Side-chain changes in a minibinder against a phage-related protein

The starting design is a helical minibinder of 91 residues that rests mainly by its third helix on a phage-related protein from candidate-phyla bacteria. Nothing here has been measured: the structures and all effects on binding are computed predictions.

Target sequence: MKVIYYFTRSGRKPVFEFIEEQGEKEQAKIYRNISMLREQGYMLHRPHAAKITEKIYELRVEAVQDNFRILYYFNFGERVVLLHAFKKKTQKLNRSDIETAENRMKDFIERIEKGEVII

Starting design: SPLDGIIAMTEEAIRESASMNLTPEQRKEVDALEKKFNEVKALFDAEYAEYQAAGENPSLAVLRKFQDAFQKRHGELHDIYEKLAEIKEAQ

Backbone model:
């Protein structure tokens, strides 16, 4: 499975930027779980991943001080696209986080279909 | 096929259920999940065959249709597998 970072129309990579803001130990745990997603792809399931909508999945990262979530979708052709990352502060998923991931997924799929993004 | 991994994993989970001490209700649930699995697999096989028939440079409409089908069928297979895993853990 190839892991792709969503990038905005201006070229920014929000998930990558979020990971770089974390401490070294937290980054190591986040990248470890991204590697599990790369290796297992569609087969990655609980406790490490869950489906949260018809099309959006969450990668769960439990680190020493913080719990992280990375929202992602699967594009056909063995691609997984990381859309949005955040610190999990409560057990309830925030509507704004889901909406951010859905809007980014729609944007990226449209750009891929138009040939504006090659993955 | 793009979903071969999760298909094989789900088939294995169904086969494993045959050696479990399931209640009648759990057995009925597994049988329904297997039926749904076979339906989803057949639908995806047809959708994938249609995509492959478009050749090496499919139109944007073909790409969109297949991406939508892929996401739907993957989500359905994921749900079936998760329910089978829950039944296994509850025995």
């Amino acid at each position: 499975m190839k892991v792709i970072y969503y990038f905005t129309r201006s070229g920014r990579k929000p998930v990558f930027e979020f990971i770089e803001e974390q401490g070294e130990k937290e980054q190591a745990k986040i990248y470890r779980n991204i590697s599990m997603l790369r290796e297992q792809g569609y087969m990655l399931h609980r406790p490490h991943a869950a489906k949260i909508t018809e099309k959006i999945y969450e990668l769960r990262v439990e680190a020493v001080q913080d719990n992280f979530r990375i929202l992602y979708y699967f594009n056909f052709g063995e691609r997984v696209v990381l859309l949005h990352a955040f610190k999990k502060k409560t057990q309830k998923l925030n509507r704004s986080d889901i909406e951010t991931a859905e809007n980014r997924m729609k944007d990226f799929i449209e750009r891929i279909e138009k040939g504006e993004v090659i993955i | 096929s793009p979903l071969d991994g999760i298909i094989a994993m789900t088939e294995e989970a169904i086969r494993e259920s045959a050696s479990m001490n399931l209640t009648p209700e759990q057995r009925k649930e597994v049988d329904a999940l297997e039926k749904k699995f076979n339906e989803v697999k057949a639908l995806f096989d047809a959708e994938y065959a249609e995509y492959q028939a478009a050749g090496e440079n499919p139109s944007l409409a073909v790409l969109r249709k297949f991406q939508d089908a892929f996401q739907k069928r993957h989500g359905e297979l994921h749900d079936i597998y998760e329910k089978l895993a829950e039944i296994k853990e509850a025995q």

Midway along helix 3, binder F66, Q67, F70 and H74 cover an aromatic patch formed by target Y42, Y57, F74 and F76. The start of the helix meets target E113, while acidic side chains farther along pair with target K55, K51 and R46. Helices 1 and 2 add contacts with target Y42, M43 and F76. Every change below is made in the binder and judged against the baseline, the best design so far.

The first candidate, F70M with D79P, is predicted to be strongly deleterious. In the baseline, binder F70 lies against target Y42, F74, N75 and F76, and binder D79 forms a salt bridge with target K51. The candidate cannot be placed reliably on the target. Proline may disrupt helix 3, though its effect cannot be separated from the loss of the aromatic ring.

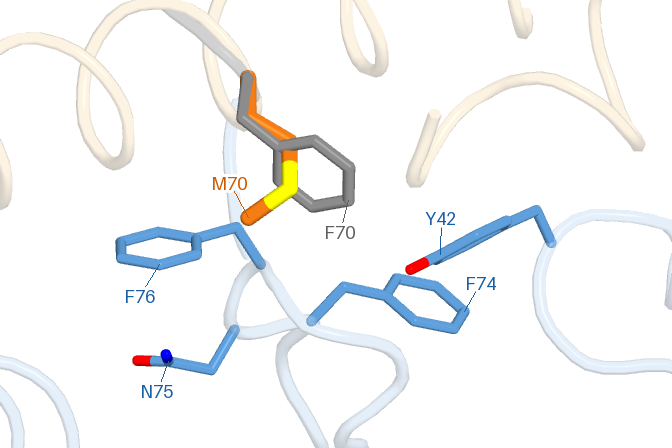
F70M laid onto the earlier design's pose, with the old side chain gray, the new one orange and target Y42, F74, N75 and F76 blue. These views use one predicted model apiece and draw its polar contacts as dashes; the text goes by what most predictions agree on, which may be fewer bonds.

Combining L60V with H78Y is predicted to be beneficial. The smaller V60 stays against target E113 but gives up K114. Binder Y78 keeps the histidine's contacts with target K51 and Y57, reaches H45 and hydrogen-bonds to the backbone of A49. Tyrosine's longer reach and hydroxyl plausibly explain the gain, although neither change is tested alone. Both enter the baseline.

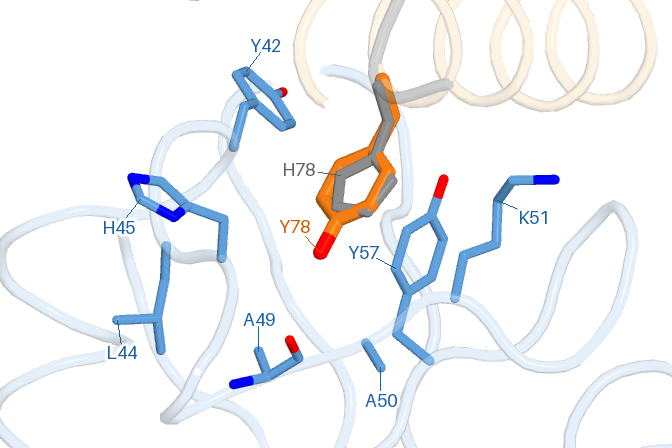
H78Y among target H45, A49, K51 and Y57.

For Q67R with E89A, the prediction is strongly deleterious. Binder Q67 hydrogen-bonds to the backbone of target F74 and F76 and touches N75 and I109. Arginine retains contact with target F76 and pairs with E113, but loses those hydrogen bonds, perhaps because it cannot both donate and accept as an amide does. Near the binder's C-terminus, A89 forfeits a salt bridge to target R46.

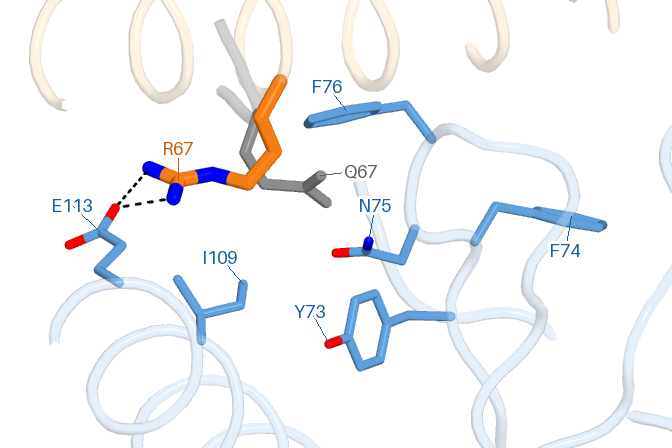
Q67R beside target F74, F76, I109 and E113.

G75V and D79F together are predicted to be highly deleterious. Binder G75 only grazes target K51, E54 and Y57, while D79, a helical turn away, pairs with that lysine. No dependable bound arrangement emerges. Valine may crowd a close approach between the proteins, and phenylalanine cannot supply the lost charge.

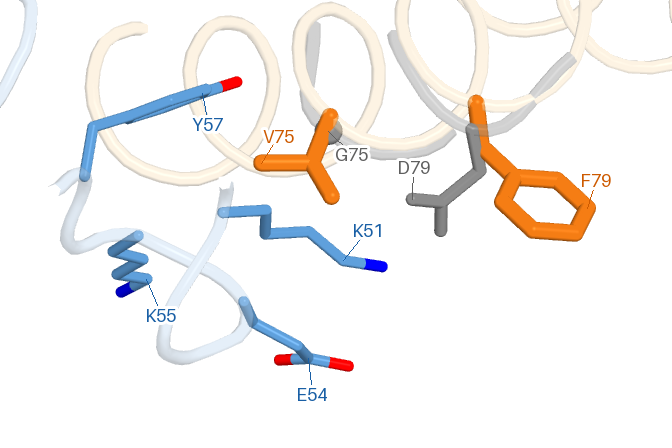
G75V and D79F facing target K51, E54, K55 and Y57.

A candidate carrying Q71V and E82K is predicted to be severely deleterious. Binder Q71 originally leans on target K55, and binder E82 pairs with target R46. The new contacts are uncertain, but lysine would be expected to repel the arginine, and a β-branched valine suits a helix poorly.

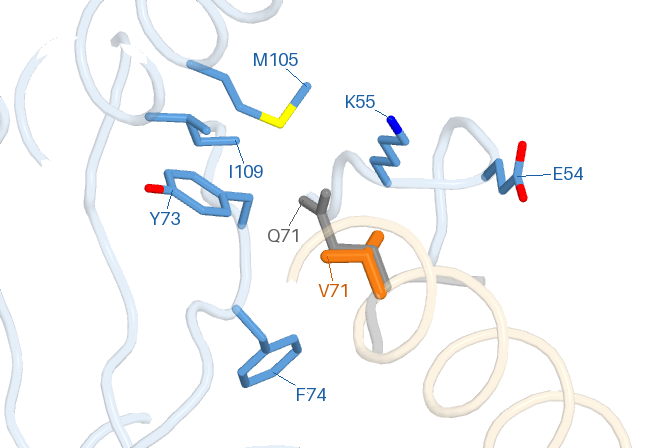
Q71V near target E54, K55, Y73 and F74.

Q71R with A85P has a strongly deleterious predicted effect. In the baseline, binder Q71 meets target K55 and binder A85 just brushes target R46; the candidate finds no reliable placement. A positive charge next to the lysine or a proline within helix 3 could be responsible.

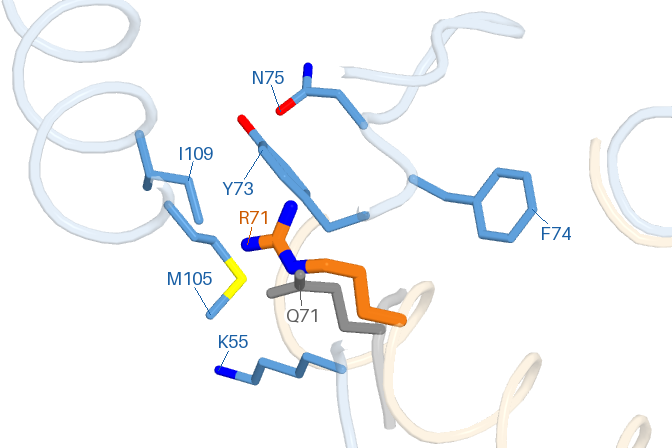
Q71R with target K55, Y73, F74 and N75.

The pairing of E82D and E89A is predicted to be neutral, and the baseline stands. The shorter D82 still forms a salt bridge with target R46, whereas A89 loses its own. An acid at binder position 82 may therefore suffice, which suggests that Q67R caused the earlier loss when paired with E89A.

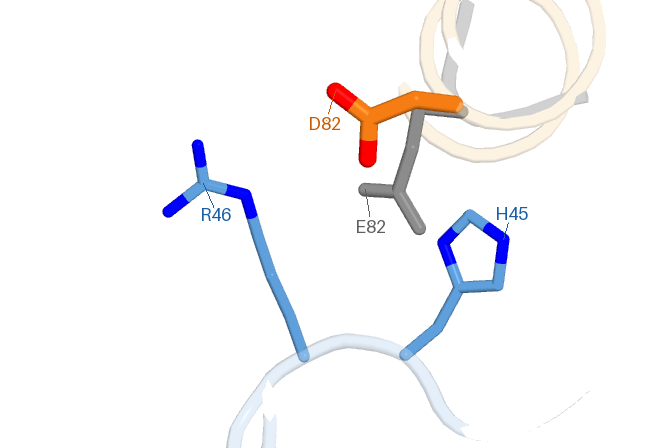
E82D next to target H45 and R46.

F70A with Y78L is predicted to be deleterious. Binder A70 has no lasting contact with the aromatic patch. L78 still touches target H45 and Y57, but loses K51 and the hydrogen bond to A49. Both changes remove a ring from the interface, and new contacts elsewhere, such as binder L3 against target Y42, apparently fail to compensate.

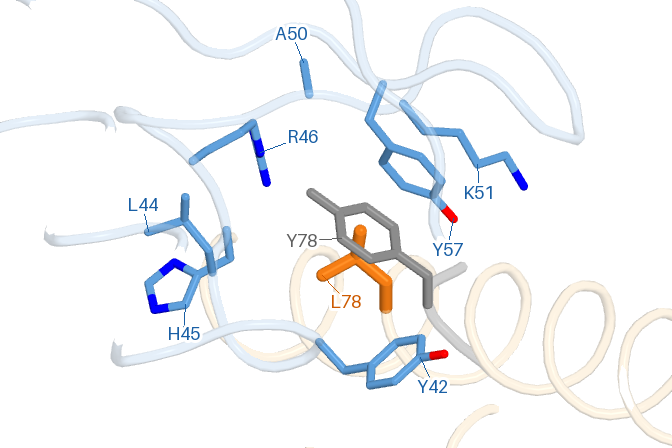
Y78L among target H45, A50, K51 and Y57.

Introducing P2M and R64N gives a beneficial prediction. In the binder's N-terminal loop, P2 hardly reaches target Y42, whereas M2 lies against target F76. Binder N64 trades the arginine's salt bridge with target E113 for hydrogen bonds from both its side chain and its backbone. Added nonpolar contact, closer polar pairing or both may account for the gain, and the two changes are carried forward.

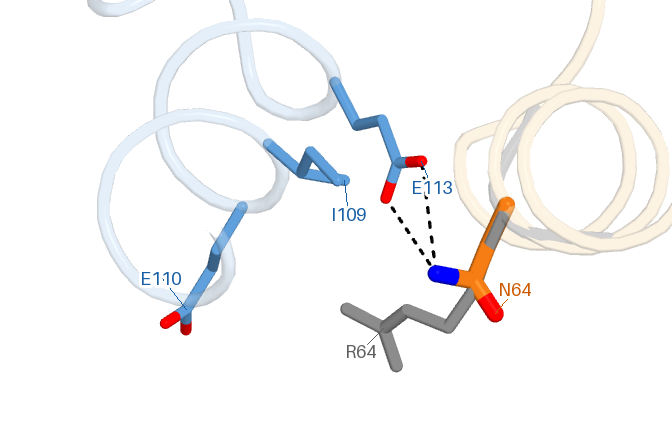
R64N beside target I109, E110 and E113.

L63I with D79E is predicted to be strongly deleterious. Binder L63 spans target F76 and E113, but isoleucine reaches only F76. Binder E79 preserves the salt bridge to target K51. Nearby, the backbone of binder N64 loses its bond to target E113, and binder Q67 parts from target I109. These losses suggest that branching at position 63 unsettles the start of helix 3, though D79E may contribute.

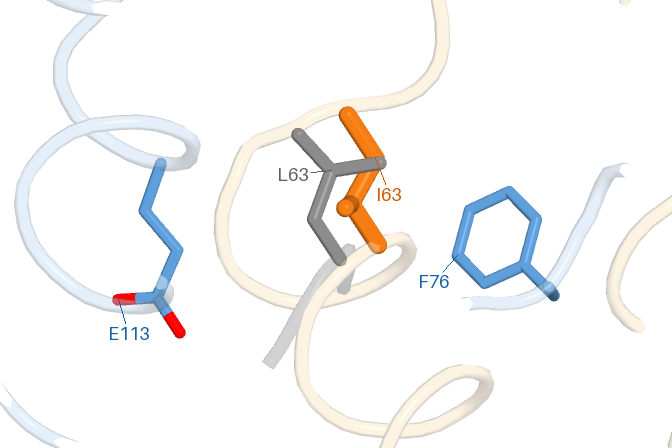
L63I with target F76 and E113.

Together, V60Y and Y78L are predicted to be highly deleterious. Binder Y60 keeps the valine's contact with target E113 and adds hydrogen bonds to the backbone of K114 and G115. Binder L78, however, retains only target Y57 among the tyrosine's partners, and binder F70 separates from target F74. The drop is larger than when Y78L accompanied F70A, so the bulky Y60 may carry a cost despite its new bonds.

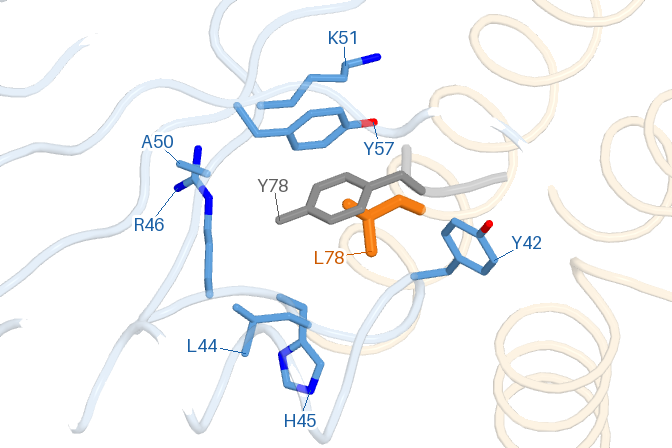
Y78L shown with target H45, R46, K51 and Y57.

The prediction for Q67A with E89W is severely deleterious. Alanine lacks the amide that bonds to the backbone of target F74 and F76, and tryptophan lacks the charge that pairs with target R46. The candidate's position on the target is unresolved. Since the acid at binder position 89 seemed dispensable earlier, Q67A is the likelier cause, although tryptophan's bulk could also matter.

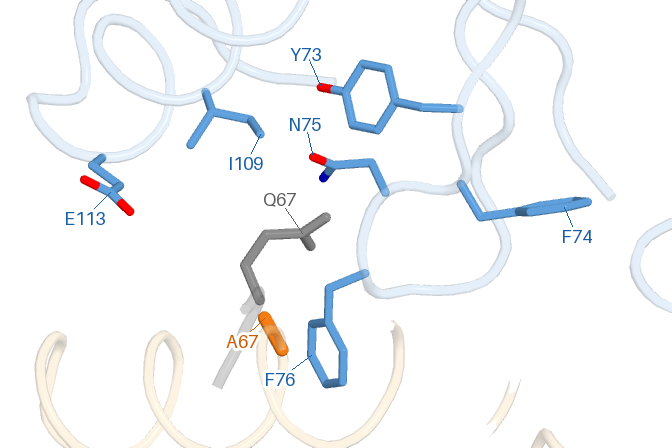
Q67A facing target F74, N75, F76 and I109.

M2E combined with L63M is predicted to be strongly deleterious. Binder E2 leaves target F76 and instead hydrogen-bonds to Y42 and the backbone of G77 and E78. Binder M63 keeps target F76 but loses E113, and binder N64 and Q67 shed the same contacts as with L63I. The repetition hints that leucine's shape matters here, while the glutamate's new bonds may not repay the cost of removing a charge from water.

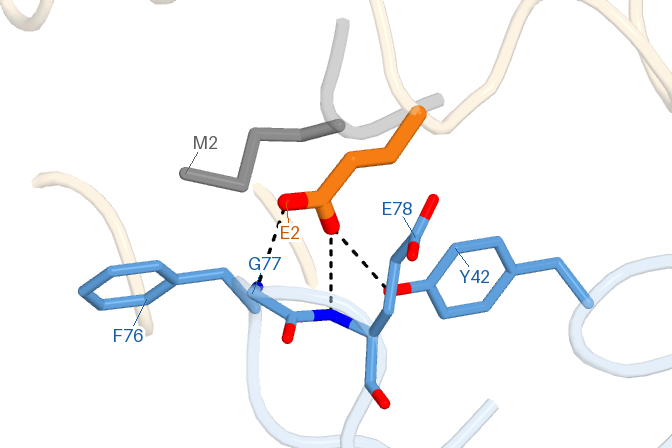
M2E near target Y42, F76, G77 and E78.

With Q67M and E82D, the design is predicted to undergo a highly deleterious change. Binder M67 touches target F76 but makes none of the glutamine's backbone hydrogen bonds, while binder D82 keeps the salt bridge to target R46 and adds further contact with it. As E82D was tolerated before, the missing amide is the more plausible explanation.

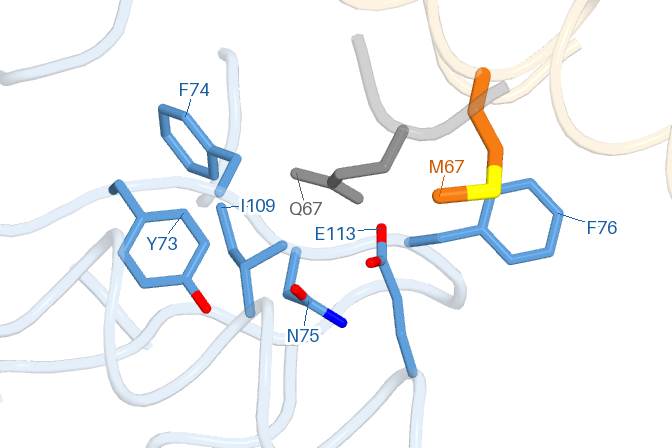
Q67M beside target F74, N75, F76 and I109.

G75A with D79P is predicted to be severely deleterious. The changes add a methyl group where the binder skims target K51, E54 and Y57, and remove the salt bridge to K51. No trustworthy complex results, as with every candidate lacking an acid at binder position 79. Lost charge, crowding and a proline-distorted helix all remain possible causes.

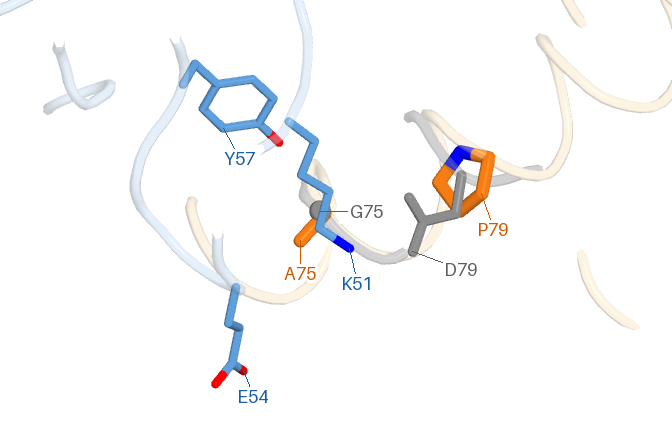
G75A and D79P opposite target K51, E54 and Y57.

In helix 1, I6S and T10I are together predicted to be beneficial, and both are kept. Binder I6 rests on target Y42, whereas serine only skirts Y42 and M43. Position 10 has no persistent target contact before or after. Binder E82 gains a distant hydrogen bond to target H45, but the local contacts do not explain the improvement.

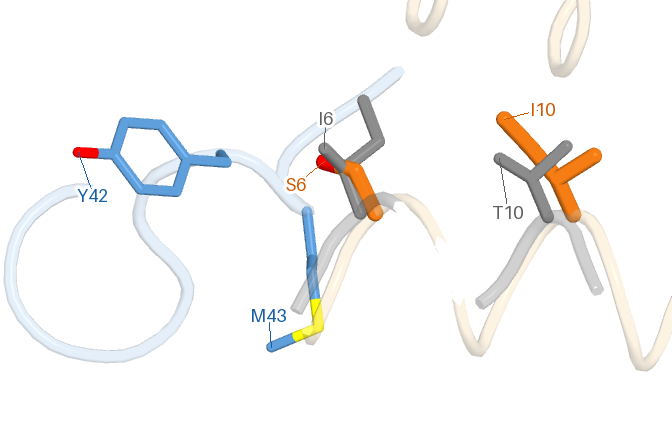
I6S and T10I with target Y42 and M43.

This candidate is the best overall. It carries P2M, I6S, T10I, L60V, R64N and H78Y, is predicted to be far better than the starting design, and has a confidently modelled interface.

Final design: SMLDGSIAMIEEAIRESASMNLTPEQRKEVDALEKKFNEVKALFDAEYAEYQAAGENPSVAVLNKFQDAFQKRHGELYDIYEKLAEIKEAQ

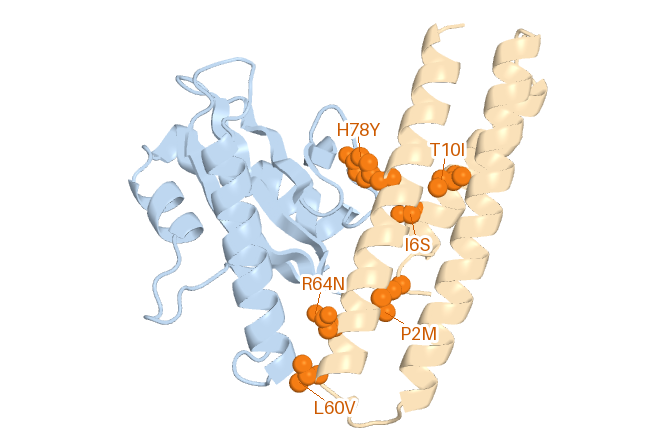
The whole final complex, with the target pale blue, the binder pale orange and the side chains that differ from the start as orange spheres.

Against this target, the predictions favor an unbroken helix 3 that covers the aromatic patch and hydrogen-bonds to exposed target backbone. At its center they favor glutamine at binder position 67 for the backbone of target F74 and F76, phenylalanine at 70 against the aromatic rings, and tyrosine at 78 reaching target A49. Acids at binder positions 79 and 82 complement target K51 and R46, while the acid at 89 appears optional. Around target F76 and E113, the preferred binder has methionine at 2, valine at 60, leucine at 63 and asparagine at 64.

The predictions disfavor proline in helix 3, replacement of binder G75 or Q71, and positive charges facing target K55 or R46. They also give little reward for peripheral hydrogen bonds gained while central contacts are lost. Because the changes come in pairs, each preference at a single position remains an inference.